# Side-chain substitutions at a nanobody interface

The target is an unannotated protein from a freshwater metagenome, possibly a single domain of it: MLRKGEVVFSGPIEELLFAQKPTIIVKTEVLADLEKIVAIAQAAGHPAVIRHEEAHIEGPHEWASTLNRSAFEAGIVLSQLNPTMPNLEETFFEMTGAR

The starting binder is a nanobody (VHH), numbered sequentially rather than by an antibody scheme: QVQLQESGGGLVQPGGSLRLSCAASGLISRISVMSWYRQAPGKERELVATTGSDPSRTQYADSVKGRFTISRDNAKNTVSLQMNSLKPEDTAVYYCNLWQVLYDEPHDYWGQGTQVTVSS

The two are predicted to dock like this:
């Protein structure tokens, strides 16, 4: 059990949570369709990168349903659609440099 | 409304090279995907190479990696496919494809195709 308060982060916990960037992780059945997913996201104003056969899209998790609909209408089959956000412990380690 | 015009196809000996070009005219988003596909007789159309919104990001079919290079010139709205070390199995009609989102709708455009024949 980790003791609360032994962290190197000096700010309030709420500021740590507000620093999080909601992310939507996407895989497509056809790998080349990942570029189309990135194009859809970028056209909607959402930053997106491809990392190792996954699209990582920065945007609110509720946008996942819009993305899913857009992909369907474009004939793109998604094999994964995963709204994610770093948990508090992971966000804390990333901001403080702790491993 | 977008029109795609391919050029550069032809007959070449094994080991030779060809450069395909595709000019796009009309309203072209910078946030778009341009690709080359090919279709050999009796086979389904298959992806050869793709370049996305970031032109440094490219993908290739395994069968052409190291031999083919896709490049994109956004100022001229063209995409090219440099094909080196050509083999008889590369014989096909090659199609240019543009995929883009305009006014919140996806649009998919195809050229008429250009024949590449690799024959000994």
């Amino acid at each position: 059990m980790l003791r609360k308060g032994e962290v190197v982060f000096s700010g309030p916990i709420e500021e740590l949570l507000f620093a999080q960037k909601p992310t939507i992780i996407v895989k497509t059945e056809v790998l080349a369709d990942l570029e189309k997913i990135v194009a859809i996201a970028q056209a909607a104003g959402h930053p997106a990168v491809i990392r190792h056969e996954e699209a990582h899209i920065e945007g609110p998790h509720e946008w996942a349903s819009t993305l899913n609909r857009s992909a369907f209408e474009a004939g793109i089959v998604l094999s994964q659609l995963n709204p994610t956000m770093p948990n508090l412990e992971e966000t804390f380690f990333e901001m403080t440099g702790a491993r | 409304q977008v029109q795609l015009q391919e050029s550069g196809g032809g007959l070449v000996q094994p080991g030779g090279s060809l450069r395909l070009s595709c000019a796009a005219s009309g309203l072209i988003s910078r946030i778009s995907v341009m690709s080359w596909y090919r279709q050999a007789p009796g086979k389904e159309r298959e992806l050869v190479a793709t370049t996305g919104s970031d032109p440094s990001r490219t993908q290739y079919a395994d069968s052409v990696k190291g031999r083919f290079t896709i490049s994109r010139d956004n100022a001229k709205n063209t995409v090219s496919l440099q094909m080196n070390s050509l083999k008889p199995e590369d014989t096909a009609v090659y199609y240019c494809n543009l995929w883009q989102v305009l006014y919140d709708e996806p649009h998919d455009y195809w050229g008429q195709g250009t024949q590449v024949t690799v024959s000994s």

The site is mostly helical. It comprises target residues from Leu31 to Ala43, a second patch around Glu73 and Ala74, and the strand residue Ile50. Nonpolar side chains such as Ala39 and Ile40 lie beside the charged Glu35 and Lys36. All structures here are predicted, and effects on binding are computed from them rather than measured.

Each variant changes one binder residue in the best design so far and is compared with that design.

## Tryptophan 99 to glutamate

Changing tryptophan 99 to glutamate in CDR3 is predicted to be very harmful. Trp99 lies against the target's Lys36 and Ile40, while the variant has no reliable pose. Glutamate could in principle pair with the lysine, but it probably cannot replace a broad ring covering the hydrocarbon parts of both side chains.

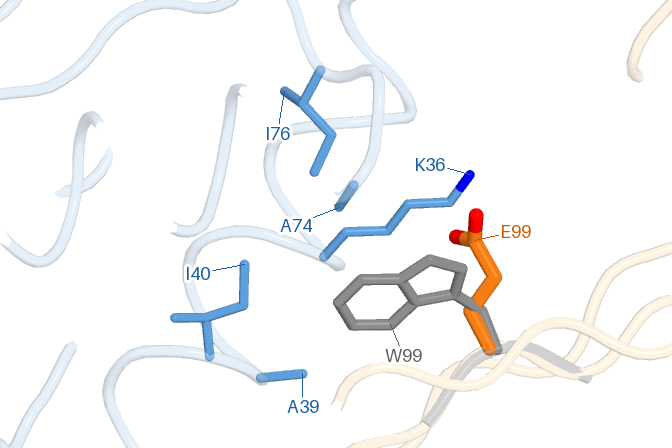
Tryptophan 99 (gray) to glutamate (orange), overlaid on the earlier pose, with target residues including Lys36 and Ile40 in blue. Throughout, dashed lines are the polar contacts of just the one model drawn; the description keeps to bonds found in a majority of the models.

## Threonine 50 to serine

With threonine 50 changed to serine in CDR2, predicted binding is weaker. Thr50 rests against the target's Glu35, which serine only grazes. Serine keeps the hydroxyl but lacks the methyl group, suggesting that the methyl helps fill this space.

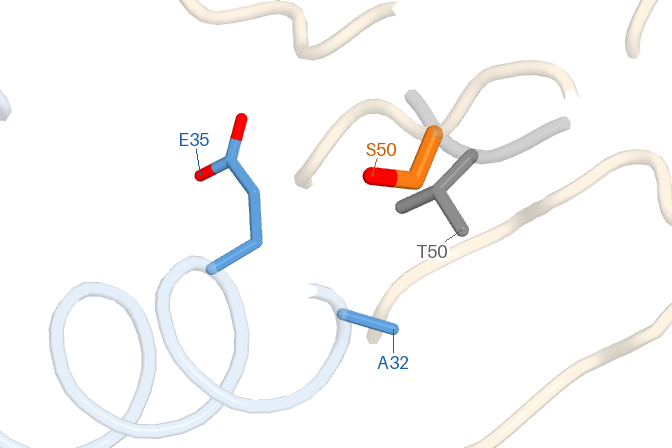
Threonine 50 to serine, beside the target's Ala32 and Glu35.

## Threonine 50 to alanine

The substitution of threonine 50 to alanine is computed to be strongly unfavorable. The contact with the target's Glu35 gives way to an uncertain pose. Alanine lacks both branches of threonine and fares worse than serine, so the hydroxyl, or simply its bulk, may matter too.

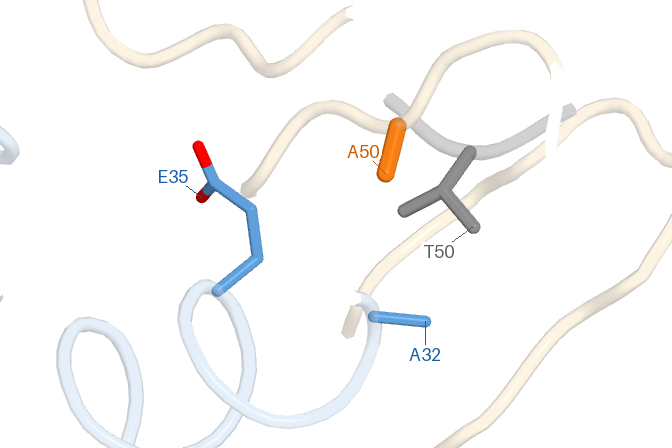
Threonine 50 to alanine, with the target's Ala32 and Glu35.

## Valine 101 to threonine

Changing valine 101 to threonine in CDR3 weakens predicted binding. Val101 only brushes the target's Ile40, yet the variant cannot be placed with confidence. The side chains have nearly the same shape, which points to polarity: a hydroxyl gains little beside an isoleucine.

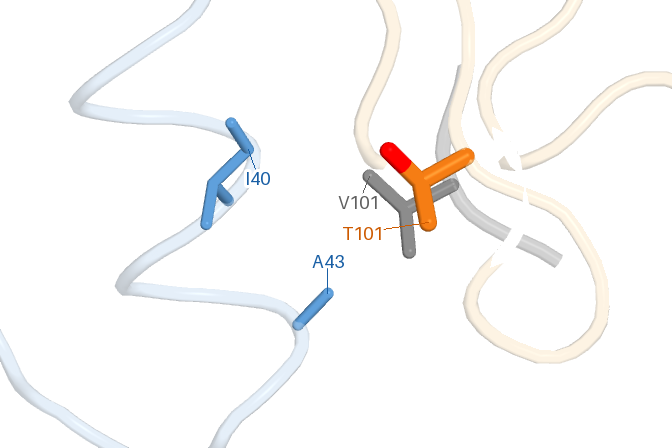
Valine 101 to threonine, near the target's Ile40 and Ala43.

## Isoleucine 31 to glutamine

The variant with isoleucine 31 changed to glutamine in CDR1 is predicted to bind much more weakly. Ile31 covers the target's Ala39, Gln42 and Ala43, and no dependable pose emerges without it. Alanine side chains offer no hydrogen bonds, so a flexible amide is probably a poor substitute for a nonpolar surface.

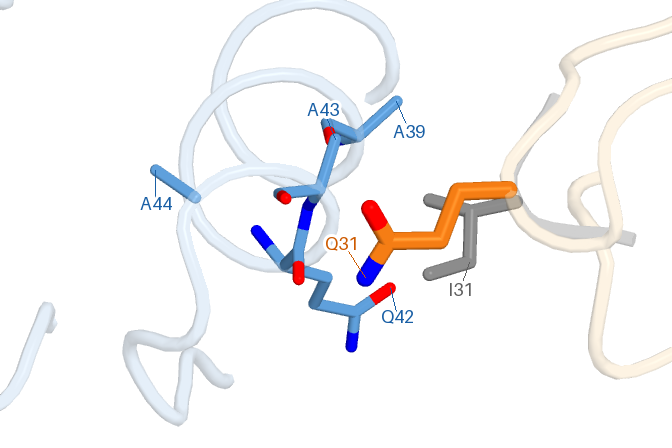
Isoleucine 31 to glutamine, overlaid on the earlier pose beside the target's Ala39, Gln42 and Ala43.

## Glutamine 59 to valine

Changing glutamine 59 to valine in CDR2 is predicted to be harmful. Gln59 makes glancing contact with the target's Leu31, Ala32 and Glu35, while the variant's placement is uncertain. Valine is shorter and has no amide, so either reach or hydrogen bonding could be what is missing.

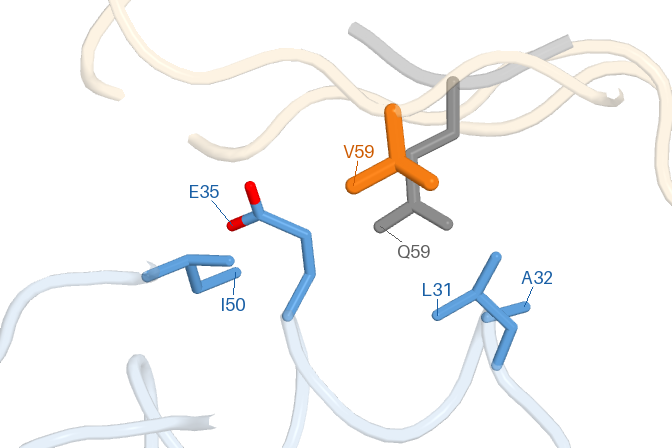
Glutamine 59 to valine, with the target's Leu31, Ala32, Glu35 and Ile50.

## Tryptophan 99 to aspartate

For tryptophan 99 to aspartate, predicted binding is far weaker. The ring that covers the target's Lys36 and Ile40 is gone, and the pose is unreliable. As with glutamate, a nearby lysine seems insufficient to offset placing a charge against nonpolar surface.

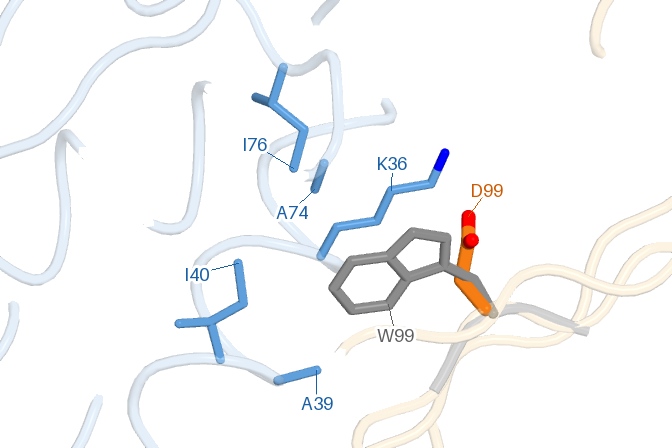
Tryptophan 99 to aspartate, overlaid on the earlier pose near the target's Lys36, Ile40 and Ala74.

## Valine 101 to aspartate

Changing valine 101 to aspartate is computed to be highly unfavorable. Valine's light contact with the target's Ile40 is replaced by no clear binding arrangement. The penalty exceeds that of threonine, as expected if this position is partly shielded from water, since a carboxylate costs more to bury than a hydroxyl.

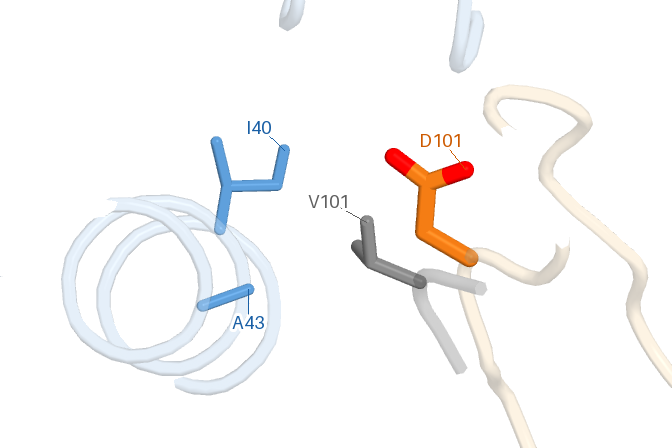
Valine 101 to aspartate, beside the target's Ile40 and Ala43.

## Aspartate 104 to glycine

Changing aspartate 104 to glycine in CDR3 is predicted to be helpful. Neither residue makes a lasting contact with the target. Elsewhere, the binder's Gln59 settles against the target's Leu31, and framework Leu47 loses its contact with the target's Ala32.

These shifts do not clearly explain the gain. Glycine may let the loop adopt a better shape, or removing the charge may help. Gly104 is carried forward.

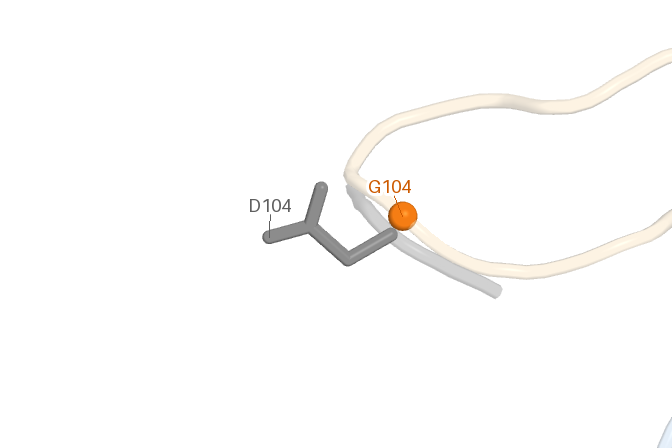
Aspartate 104 to glycine, with no target residue close enough to be drawn.

## Glycine 52 to valine

With glycine 52 changed to valine in CDR2, the design is predicted to bind more weakly. Gly52 just reaches the target's Glu35, and valine presses against it more fully. Added contact is not necessarily useful: valine may crowd the glutamate or restrict a backbone that needs glycine's freedom.

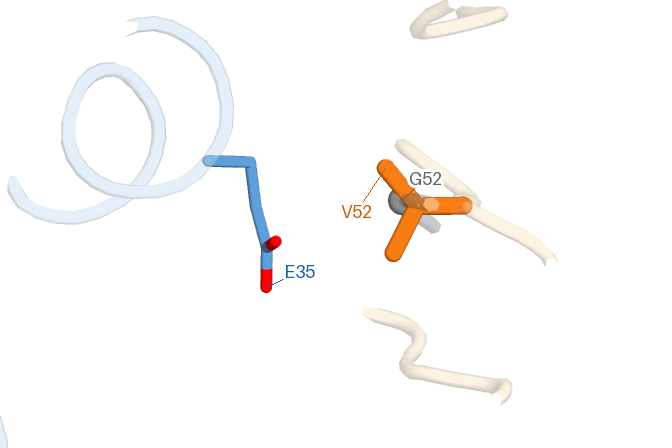
Glycine 52 to valine, next to the target's Glu35.

## Valine 33 to tyrosine

Changing valine 33 to tyrosine in CDR1 is predicted to be severely harmful. Val33 sits against the target's Glu35 and Lys36, whereas the variant has no trustworthy pose. A space suited to valine is probably too tight for an aromatic ring.

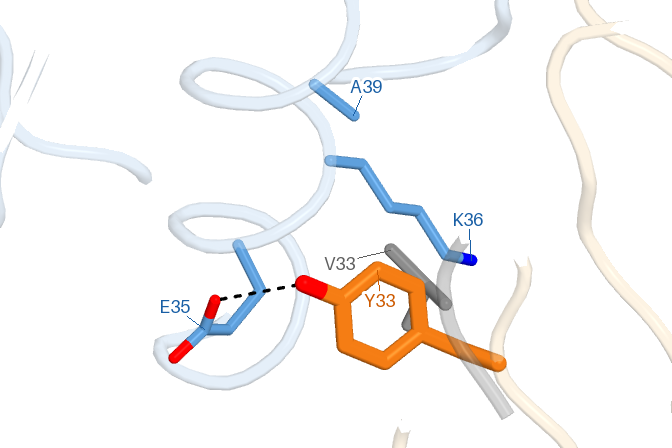
Valine 33 to tyrosine, with the target's Glu35, Lys36 and Ala39.

## Isoleucine 31 to tyrosine

With isoleucine 31 changed to tyrosine, predicted binding is stronger. In the best design so far, Ile31 contacts the target's Gln42 and Ala43 but no longer Ala39. Tyrosine keeps those contacts and reaches Ala39 as well. Set beside the glutamine result, this suggests that the shallow helical surface suits a large, mostly nonpolar side chain. Tyr31 is kept along with Gly104.

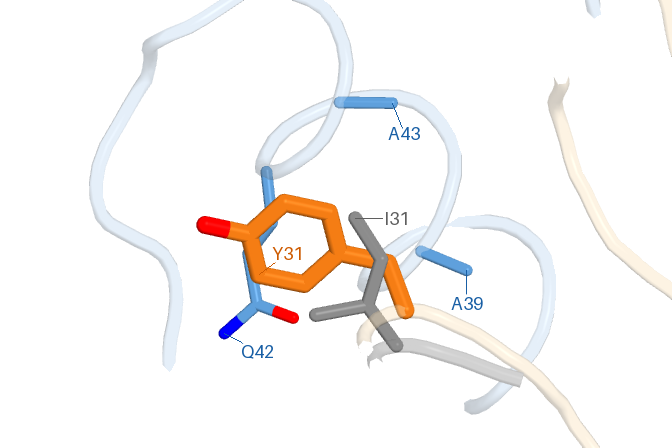
Isoleucine 31 to tyrosine, beside the target's Ala39, Gln42 and Ala43.

## Glycine 52 to leucine

The substitution of glycine 52 to leucine is computed to be very unfavorable. Glycine skims the target's Glu35, and leucine extends to Val38 and Ala39 without fitting closely against any of them. The binder's Thr50 also loses a contact that it now has with the target's Ala32. Leucine costs more than valine did, consistent with bulk here pushing CDR2 out of place.

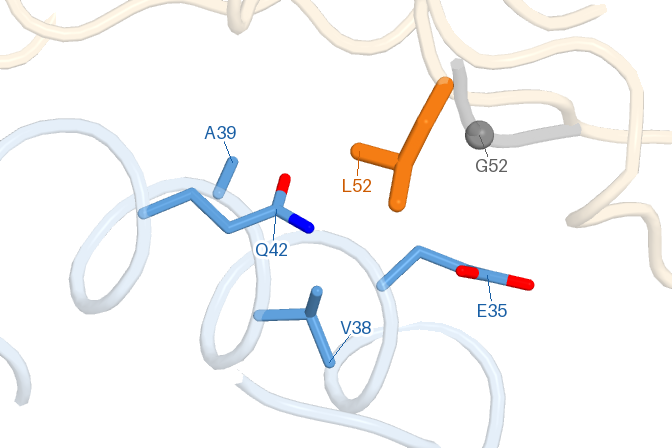
Glycine 52 to leucine, with the target's Glu35, Val38, Ala39 and Gln42.

## Tryptophan 99 to glutamate, with Tyr31 and Gly104

Changing tryptophan 99 to glutamate in this newer background gives much weaker predicted binding. Once more, removing the ring from the target's Lys36 and Ile40 leaves the pose unresolved. The gains elsewhere apparently cannot make up for it.

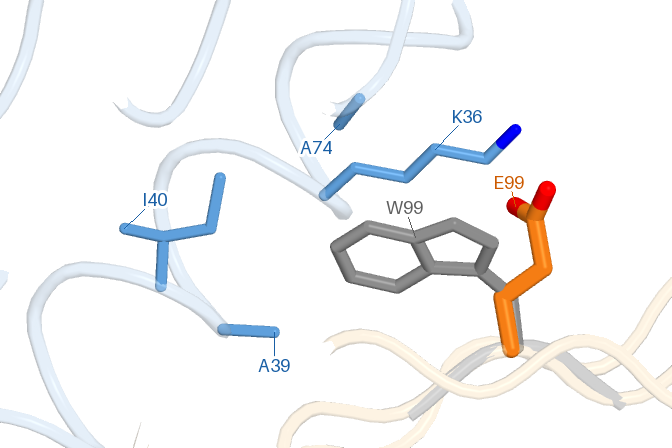
Tryptophan 99 to glutamate, overlaid on the earlier pose near the target's Lys36, Ala39, Ile40 and Ala74.

## Proline 106 to arginine

Changing proline 106 to arginine in CDR3 is predicted to be very harmful. Pro106 rests on the target's Ala74. Arginine retains that contact and adds packing and a salt bridge with the target's Glu73, so the contacts alone do not explain the loss. Proline may hold the loop in shape, and a salt bridge exposed to water often contributes little.

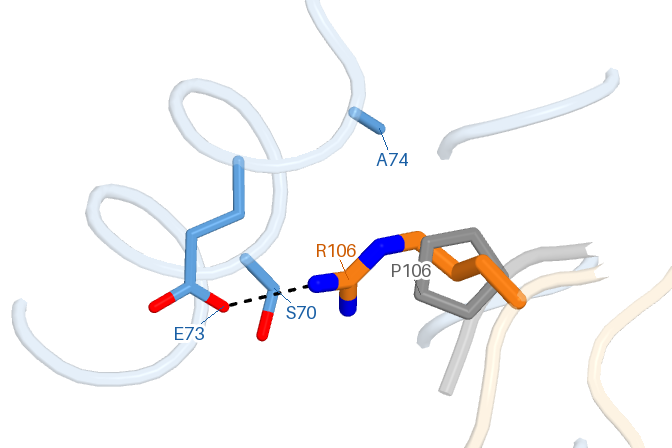
Proline 106 to arginine, with the target's Ser70, Glu73 and Ala74.

## Tryptophan 99 to tyrosine

The variant with tryptophan 99 changed to tyrosine is predicted to bind far more weakly. Tryptophan's packing against the target's Lys36 and Ile40 gives way to an uncertain pose, so an aromatic ring alone is not enough. Tyrosine's hydroxyl may point into nonpolar surroundings where it finds no partner.

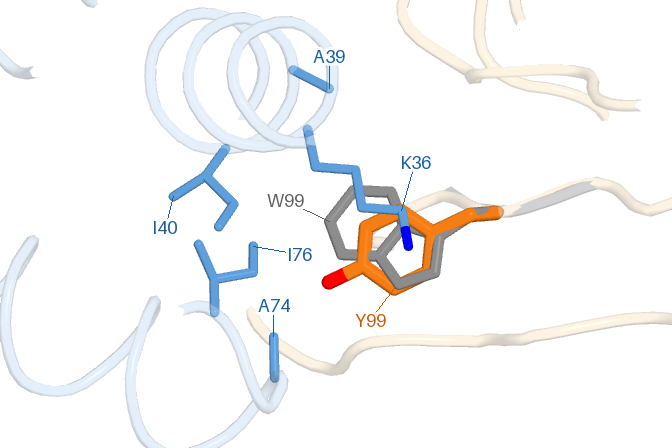
Tryptophan 99 to tyrosine, overlaid on the earlier pose near the target's Lys36, Ile40, Ala74 and Ile76.

## Tryptophan 99 to phenylalanine

Changing tryptophan 99 to phenylalanine is computed to be favorable. Phenylalanine keeps the contacts with the target's Lys36 and Ile40 and adds Ala39 and Ala74. The binder's Pro106 gains contact with the target's Glu73, while Tyr31 loses contact with the target's Ala39.

The smaller ring appears to sit more snugly between the helices. Phenylalanine differs from tyrosine only in lacking the hydroxyl, which supports the idea that this group is too polar or too bulky here. Phe99 is retained.

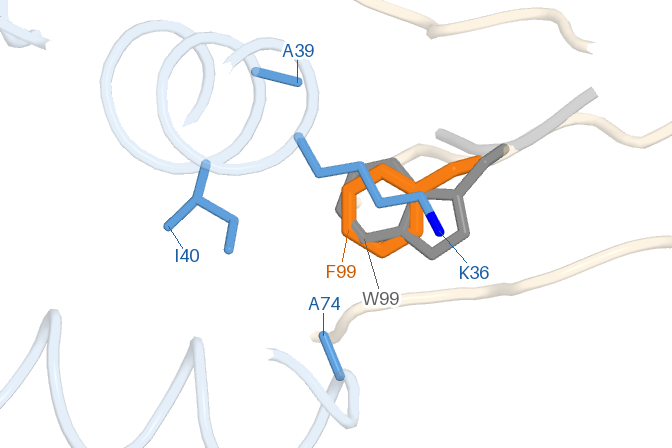
Tryptophan 99 to phenylalanine, among the target's Lys36, Ala39, Ile40 and Ala74.

## The resulting design

The best design overall combines Tyr31, Phe99 and Gly104: QVQLQESGGGLVQPGGSLRLSCAASGLISRYSVMSWYRQAPGKERELVATTGSDPSRTQYADSVKGRFTISRDNAKNTVSLQMNSLKPEDTAVYYCNLFQVLYGEPHDYWGQGTQVTVSS

It is predicted to bind much more tightly than the starting nanobody, and its interface is modelled with confidence.

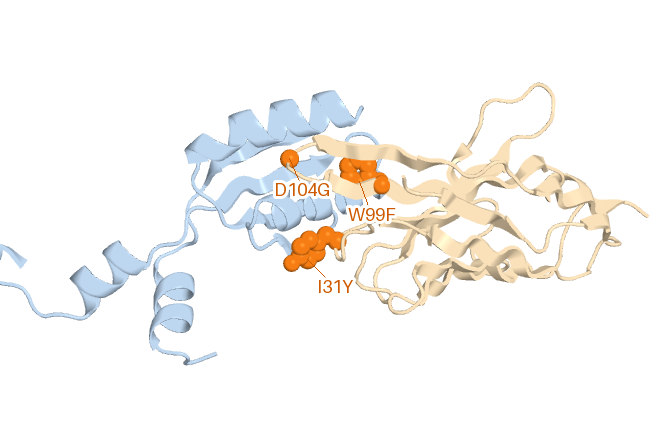
The whole final complex, with the target in pale blue, the binder in pale orange and the side chains that differ from the start as orange spheres.

## What this target wants from a binder

The predictions favor nonpolar cover over the target's Ala39, Ile40, Ala43 and Ala74. Binder position 99 does best with phenylalanine, which also lies along the target's Lys36. Position 31 favors a broad tyrosine ring over the target's Gln42 and Ala43. Position 101 prefers valine to polar alternatives and, in the final model, packs against the target's Ile40 and Ala43.

Near the target's Ala32 and Glu35, the predictions favor a close fit of compact binder residues: Val33, Thr50 and Gly52. Longer polar side chains complete this region. The binder's Arg57, which is never varied, contacts the target's Ile50 and forms a salt bridge with Glu35, while the binder's Gln59 hydrogen-bonds to the backbone of the target's Ala32. In CDR3, proline is preferred at 106, against the target's Glu73 and Ala74, and glycine at 104, away from the surface.

The substitutions predicted to be unfavorable show what to avoid in the binder: acids or hydroxyl-bearing side chains at 99 and 101, glutamine at 31, added bulk at 33 and 52, smaller side chains at 50 and 59, and trading Pro106 for a salt bridge.